Substitutions in a minibinder against a thioredoxin family protein

The starting design was a helical minibinder of 73 residues, modelled against a thioredoxin family protein from Pseudomonadota. Nothing here was measured: all structures and outcomes are predictions.

Target sequence: MTTRGWIGATVLMLAGAGLALGWLSSRPSAARDLMLLYVGAEDCAPCRSWQGTEAMTFRASPEFARIVYREVKAPTLRDVLKDEYWPDDLRTYRDRLGRGAGVPLWLVIADERIVQQSFGESQWRNSVLPKIRSLIR

Starting binder sequence: GLNEESRDDIANRILFLLQFDPDDEELIELLDEYKEKFKNKEIGEFVLKHYKDQLEEGVITEKHYQIIKKAVQ

Modelled complex:
Amino acid sequence: MTTRGWIGATVLMLAGAGLALGWLSSRPSAARDLMLLYVGAEDCAPCRSWQGTEAMTFRASPEFARIVYREVKAPTLRDVLKDEYWPDDLRTYRDRLGRGAGVPLWLVIADERIVQQSFGESQWRNSVLPKIRSLIR
Amino acid sequence: GLNEESRDDIANRILFLLQFDPDDEELIELLDEYKEKFKNKEIGEFVLKHYKDQLEEGVITEKHYQIIKKAVQ
């Protein structure tokens, strides 16, 4: 993820002073470093159902524009945890998955911390979307 | 519906756990979470058929299949 507006100016940054001032507000505001990670499989009927319905609505929503959305999708559920479907930067989240997880899976991640883990098609409206909304206000 | 855990969600939860190569007790504990749901014949039959197919494809072991079968019947 890169922002367009700073490339030319940041080459000569004052790294030491900038780091000390980068934390100036302790009060979190919504949408900072917020990521939704979806994990699912193509042979998973509830996964396909969510992808064909709620996911389409979400992608068009104001909430979607305010978060980073990432997906891990495998052809089959039995292979969903295999390295080939997990980009290196997401494997830390895979490694934190407990034995109580399932698919379709959503991880709501704030500042690289999992703040909510939910699975099952009904949990999108009941838990995941409300959590996202609470974090972006 | 979207407000209730579907039979597909239950089957997928079980298959997800199996990827961690659980011991028999872990699998039994998960299945026990769904024991009231398995009283619904449609749910139990769906899950059993799903896992019979998985056994035939070599995805799960006979031992795990028998544990699932016992829990849904």
């Amino acid at each position: 993820m890169t922002t367009r507006g700073w490339i030319g100016a940041t080459v000569l940054m004052l790294a030491g002073a900038g780091l000390a001032l980068g934390w100036l507000s302790s009060r979190p505001s919504a949408a900072r470093d917020l990521m939704l990670l979806y994990v699912g499989a193509e042979d998973c009927a509830p996964c396909r159902s969510w992808q064909g319905t709620e996911a389409m609505t979400f992608r068009a929503s104001p909430e979607f524009a305010r978060i980073v959305y990432r997906e891990v999708k495998a052809p089959t559920l039995r292979d969903v945890l295999k390295d080939e479907y997990w980009p290196d930067d997401l494997r830390t989240y895979r490694d934190r998955l407990g034995r109580g997880a399932g698919v379709p899976l959503w991880l709501v991640i704030a500042d690289e911390r999992i703040v909510q883990q939910s699975f099952g098609e009904s949990q999108w409206r009941n838990s995941v979307l409300p959590k996202i909304r609470s974090l972006i206000r | 519906g979207l407000n209730e855990e579907s039979r597909d969600d239950i089957a997928n939860r079980i298959l997800f756990l199996l990827q961690f190569d659980p011991d028999d007790e872990e699998l039994i504990e998960l299945l026990d979470e769904y024991k009231e749901k398995f009283k619904n014949k449609e749910i139990g039959e769906f899950v059993l058929k799903h896992y019979k197919d998985q056994l035939e494809e070599g995805v799960i072991t006979e031992k795990h299949y028998q544990i699932i079968k016992k829990a849904v019947q």

The binder lay with its first helix across the target. Along that helix, Asp8 and Asp9 met target Pro46, Asn12 touched target Leu77 and Val103, and Phe16 sat among target Val80, Leu81 and Ala101 to Val103. Binder Arg13 and Gln19 made hydrogen bonds to the target backbone, while Glu26, in the second helix, formed a salt bridge with target Arg99. Each mutant was made from, and compared with, the best design so far, called the reference.

According to the prediction, the Gly1→Ala/Asn3→Gln mutant bound about as well as the reference. Neither position in the binder's opening loop had a steady target contact before or after. The starting design remained the reference.

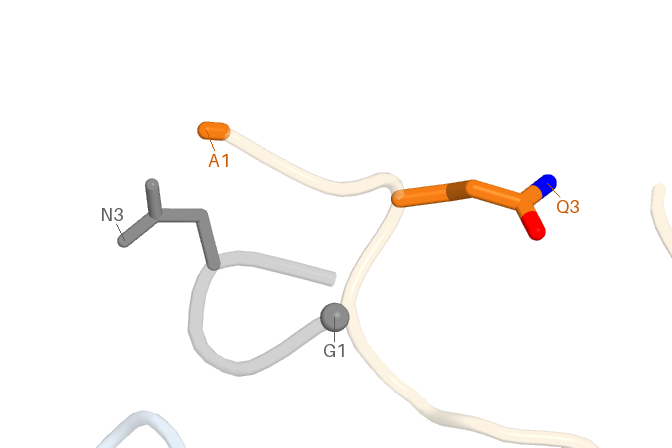
Gly1→Ala/Asn3→Gln, with the old binder laid onto the new pose, old side chains gray, new ones orange and no target residue (blue in the close-ups) near enough to draw. Here and below, any dashes link polar atoms that lie close in one sampled model; the text counts only contacts that most of the models share.

Glu4→Ser/Phe20→Glu was judged worse in predicted binding, and the mutant could not be placed with confidence. Glu4 had only grazed target Ser122, whereas Phe20, in the first helix, had rested on target Leu81 and Arg99. A carboxylate would be a poor partner for leucine, though the two substitutions were not separated.

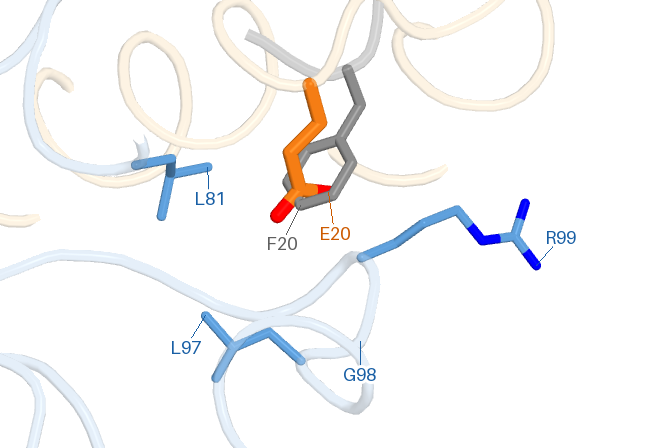
Phe20→Glu beside target Leu81, Leu97, Gly98 and Arg99.

For modelled binding, Asn12→His/Glu26→Met was detrimental, and the pose became uncertain. Histidine may have been too bulky for the space by target Leu77 and Val103, and methionine could not replace the salt bridge to target Arg99. Either could have been responsible.

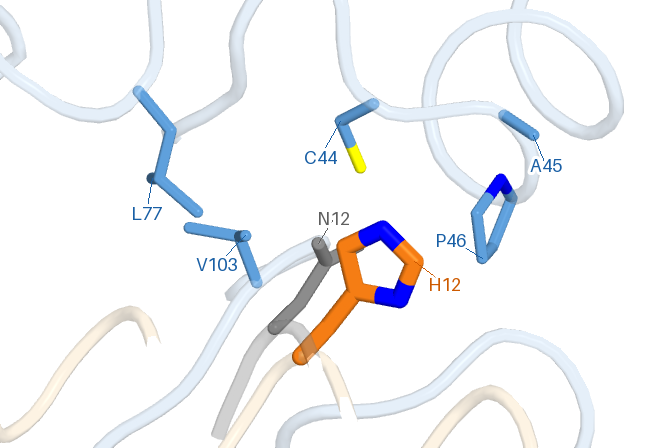
Asn12→His near target Cys44, Pro46, Leu77 and Val103.

In the Val59→Phe mutant, the computed association was stronger than in the reference. This loop position lay against target Arg78 before and after, and binder Leu15 now reached that arginine too. An aromatic ring offers an arginine a broader surface than valine does, which may explain the gain. This mutant became the reference.

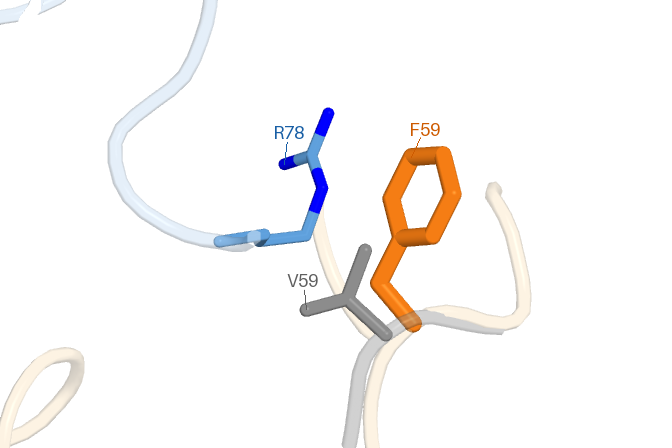
Val59→Phe next to target Arg78.

With Gln19→Trp/Phe20→Asp applied, predicted binding was greatly reduced, and no reliable pose emerged. Gln19 had hydrogen-bonded to the backbone of target Leu77 and leaned on Arg78 and Leu81. The pair put a bulky ring in its place and a charge where Phe20 had covered target Leu81, both plausible costs.

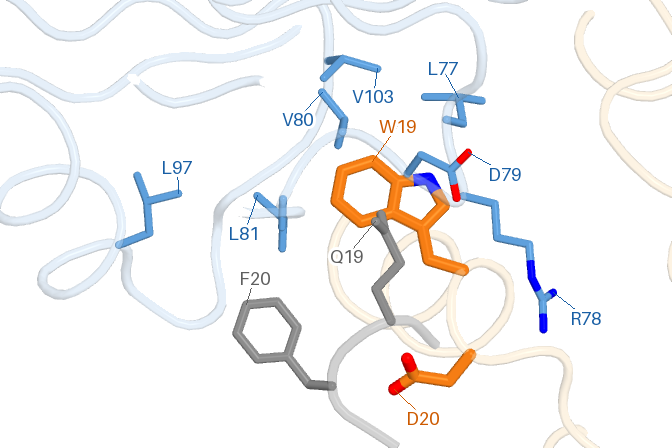
Gln19→Trp/Phe20→Asp with target Leu77 to Leu81, Leu97 and Val103.

The Ile28→Lys mutant was expected to roughly match the reference. Neither side chain at this second-helix position held on to the target. Elsewhere, binder Ser6 gained a hydrogen bond to target Glu121, and binder Asp9 moved against that same acid, bringing like charges together. The substitution was not kept.

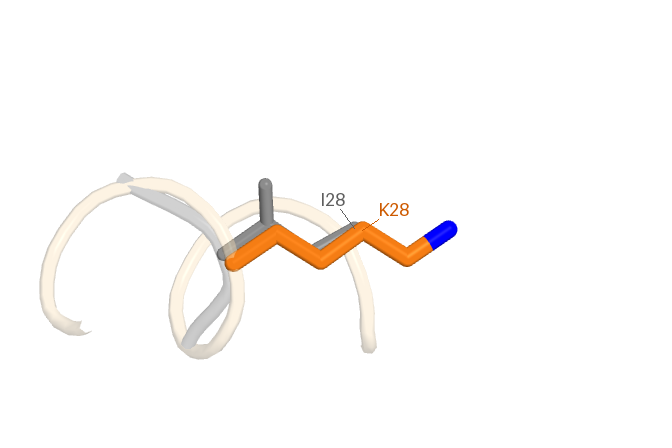
Ile28→Lys, with no target residue close enough to show.

According to the prediction, Asn12→Ile bound far worse than the reference, with no dependable placement on the target. Although its neighbours, target Leu77 and Val103, were hydrophobic, the site apparently suited the small polar amide better than a branched hydrocarbon.

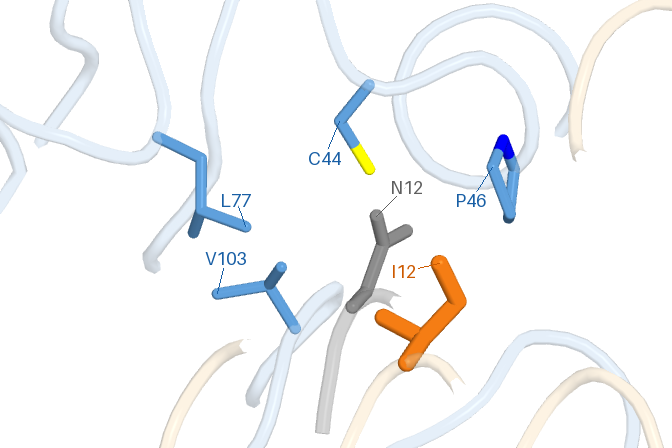
Asn12→Ile among target Cys44, Pro46, Leu77 and Val103.

Leu17→Tyr/Gln54→Asn was judged far better in computed binding. Leu17, in the first helix, had touched target Arg99, and tyrosine covered Gly98 as well. In the third helix, the shorter Asn54 gave up the hydrogen bond from Gln54 to target Arg78. Binder Arg13 gained a hydrogen bond to the Arg99 backbone, Phe16 reached target Leu77 and Glu5 reached target Phe119, while Phe20 and Glu26 lost hold of Arg99. The ring may have seated the helix better against this target loop, but neither substitution was tested alone. Both entered the reference.

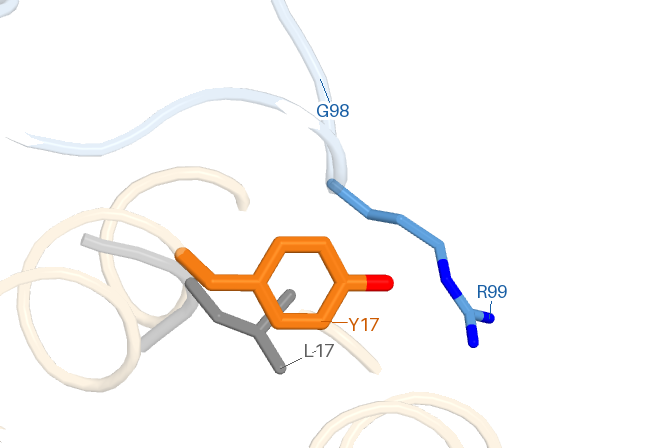
Leu17→Tyr against target Gly98 and Arg99.

For predicted binding, Gln19→Phe was strongly detrimental. The ring kept the contacts with target Arg78 and Leu81 and added Val80, but could not hydrogen-bond to the Leu77 backbone. Binder Glu5, Arg13 and Tyr17 also lost contacts, suggesting that the bulkier residue had shifted the helix.

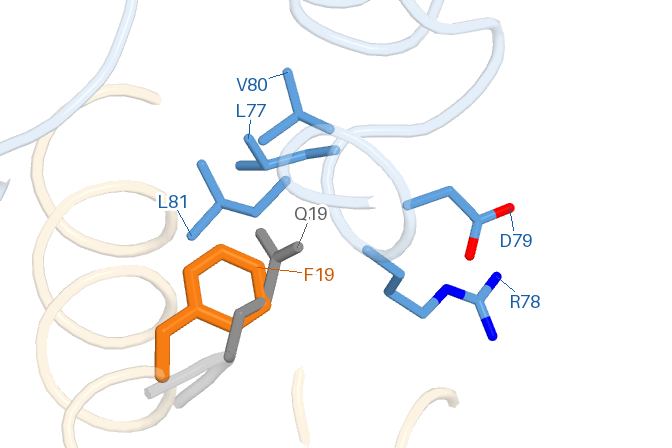
Gln19→Phe beside target Leu77 to Leu81.

In the Gln19→Phe/Phe20→Ile mutant, the modelled interaction was much weaker than in the reference, and the pose was in doubt. Phe20 had been lying on target Leu81, Leu97 and Gly98. Since Gln19→Phe was already costly alone, this said little about isoleucine beyond its failure to compensate.

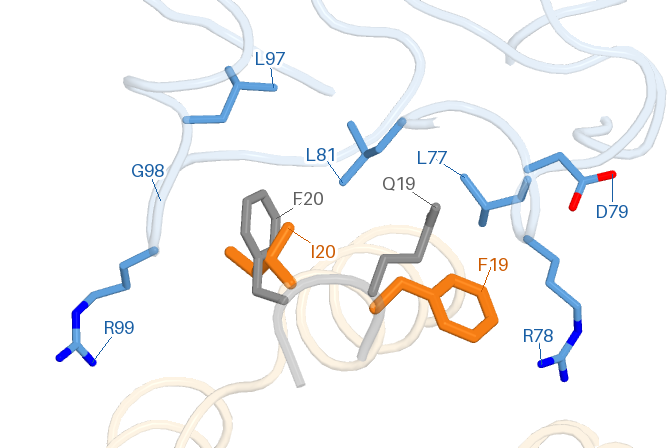
Gln19→Phe/Phe20→Ile near target Leu77, Arg78, Leu81 and Leu97 to Arg99.

With Ser6→Ala/Phe16→Met applied, binding was predicted to fall sharply. Ser6, in the opening loop, had only brushed target Pro46 and Glu121, and alanine made no steady contact. Met16 retained target Val80 and Ala101 to Val103 but lost Leu77 and Leu81, and binder Glu29 lost its backbone hydrogen bond to target Arg99. The slimmer methionine probably underfilled the hydrophobic site, although it was not tested alone.

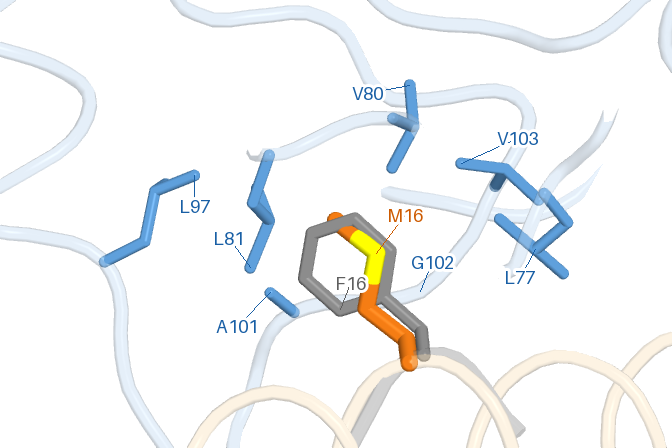
Phe16→Met among target Leu77, Val80, Leu81 and Ala101 to Val103.

Against Glu4→Tyr/Asn12→Val, the reference was expected to be the better binder by far. Tyr4 merely skimmed target Ser122, Gln123 and Asn126. Where Asn12 had been touching target Leu77, valine also met Cys44, Pro46 and Val103, while binder Arg13 lost target Gly102. The wider hydrophobic contact did not translate into a better design.

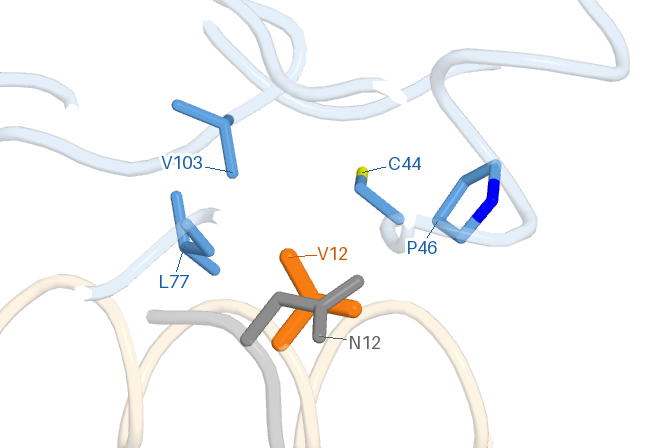
Asn12→Val, in the mutant also carrying Glu4→Tyr, with target Cys44, Pro46, Leu77 and Val103.

According to the prediction, Asn12→Val alone also bound far worse, so the loss did not require Tyr4. Valine touched target Cys44, Leu77 and Val103, but binder Phe16 lost target Leu77 and Glu5 lost target Phe119. Like isoleucine, valine branches close to the backbone and is less polar than asparagine, and either property may have disturbed the seating of the helix.

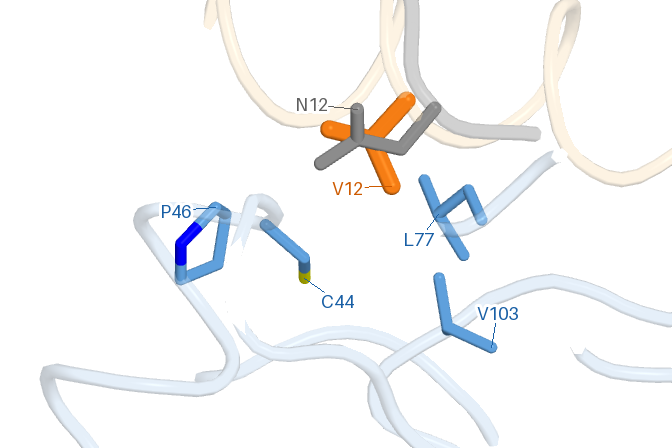
Asn12→Val alone, with target Cys44, Pro46, Leu77 and Val103.

Ile28→Lys/Tyr51→Met was judged better in modelled binding. Neither position, in the second and third helices respectively, had a steady target contact before or after, so the contacts did not explain the gain. Ile28→Lys had been neutral in an earlier reference, which hinted at a role for Met51 without establishing it. Both substitutions were carried forward.

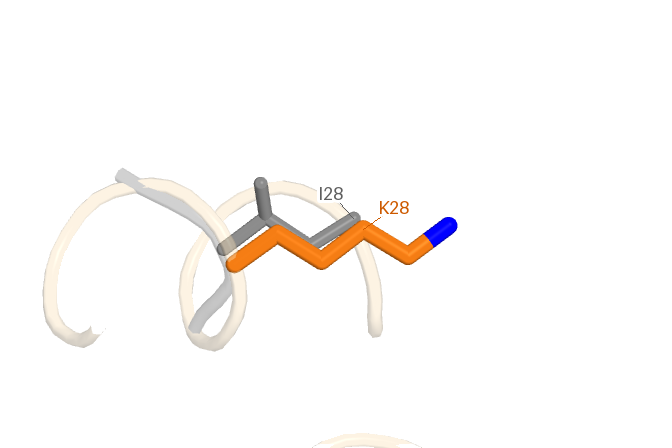
Ile28→Lys, with no target residue within drawing distance.

For computed binding, Asp9→Ala/Arg13→Ala was highly detrimental. Asp9 had lain on target Gly120 and hydrogen-bonded to the Glu121 backbone, and Arg13 had bonded to the Arg99 backbone. Ala9 only grazed target Phe119, while Ala13 kept the arginine's contact with that ring. Binder Glu5 moved from Phe119 to target Ser122, where Glu4 lost its bond. Both original side chains had been near like charges, but their hydrogen bonds and packing apparently outweighed the repulsion.

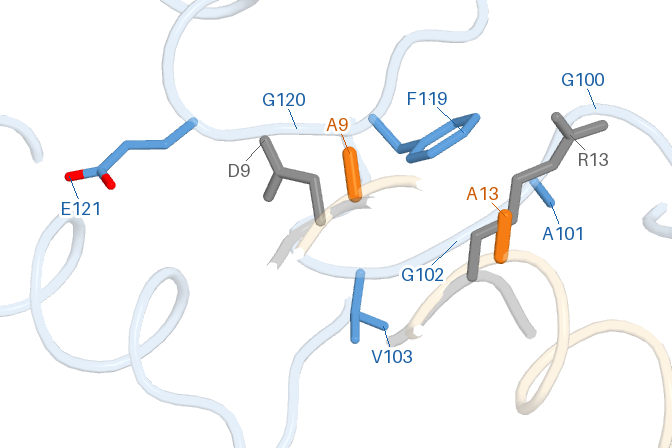
Asp9→Ala/Arg13→Ala near target Gly100 to Val103 and Phe119 to Glu121.

In the Asp9→Asn/Glu29→Tyr mutant, predicted binding was far weaker, and the model gave no trustworthy pose. Asparagine removed the like charge near target Glu121 but would accept a backbone hydrogen bond less strongly. Tyrosine removed the salt bridge between Glu29, in the second helix, and target Arg99. Their shares of the loss were not resolved.

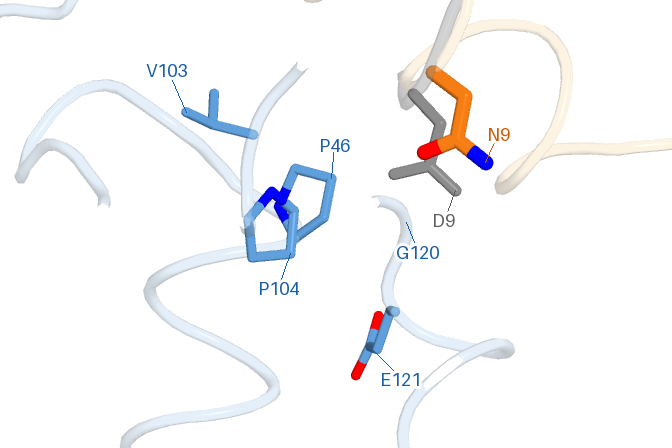
Asp9→Asn near target Pro46, Val103, Pro104, Gly120 and Glu121.

With Phe16→Ala/Glu29→Pro applied, expected binding dropped steeply, and the binder's position was again unresolved. Alanine would leave the hydrophobic site around Phe16 largely empty. Proline would remove the salt bridge to target Arg99 and could distort the second helix. Either might have sufficed.

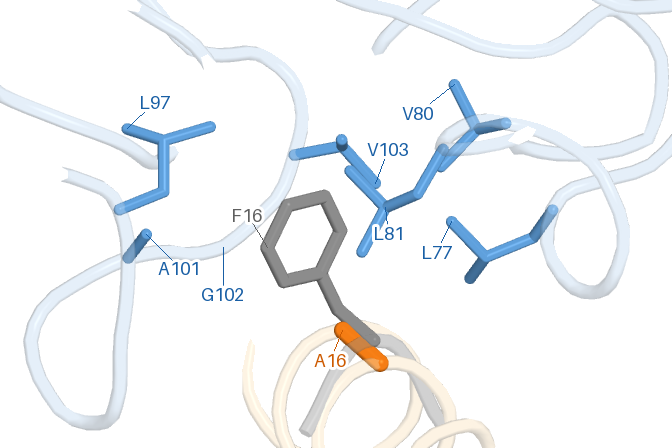
Phe16→Ala laid onto the earlier design's pose, with target Leu77, Val80, Leu81 and Ala101 to Val103.

The best design overall carried Leu17→Tyr/Ile28→Lys/Tyr51→Met/Gln54→Asn/Val59→Phe. It was predicted to bind far better than the starting design, with a confidently modelled interface.

Final binder sequence: GLNEESRDDIANRILFYLQFDPDDEELKELLDEYKEKFKNKEIGEFVLKHMKDNLEEGFITEKHYQIIKKAVQ

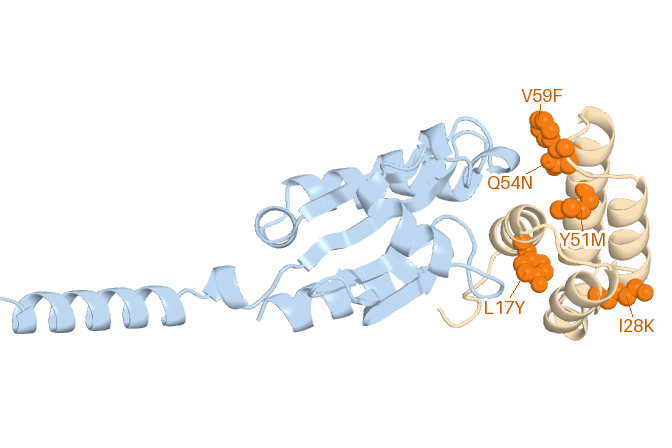
The final complex, with the target pale blue, the binder pale orange and side chains that differ from the start as orange spheres.

The predictions favored a binder with an aromatic core on its first helix: Phe16 among target Leu77, Val80, Leu81 and Ala101 to Val103, Phe20 on target Leu81, Leu97 and Gly98, and Tyr17 against target Arg99. Evidence for these came from paired substitutions, whereas the benefit of Phe59 against target Arg78 was seen alone. Around the core, they favored polar side chains: Asn12 by target Leu77, Gln19 by target Arg78 and Leu81, Asp9 and Arg13 bonding to the target backbone, and Glu29 and Glu33 forming salt bridges with target Arg99.

The clearest things to avoid were branched hydrophobic residues at binder position 12 and a large ring at position 19, even where they touched more of the target. Mutants that shrank Phe16, put an acid at position 20, or replaced Asp9 together with Arg13 or Glu29 were also disfavored, though no single substitution among them could be assigned the loss.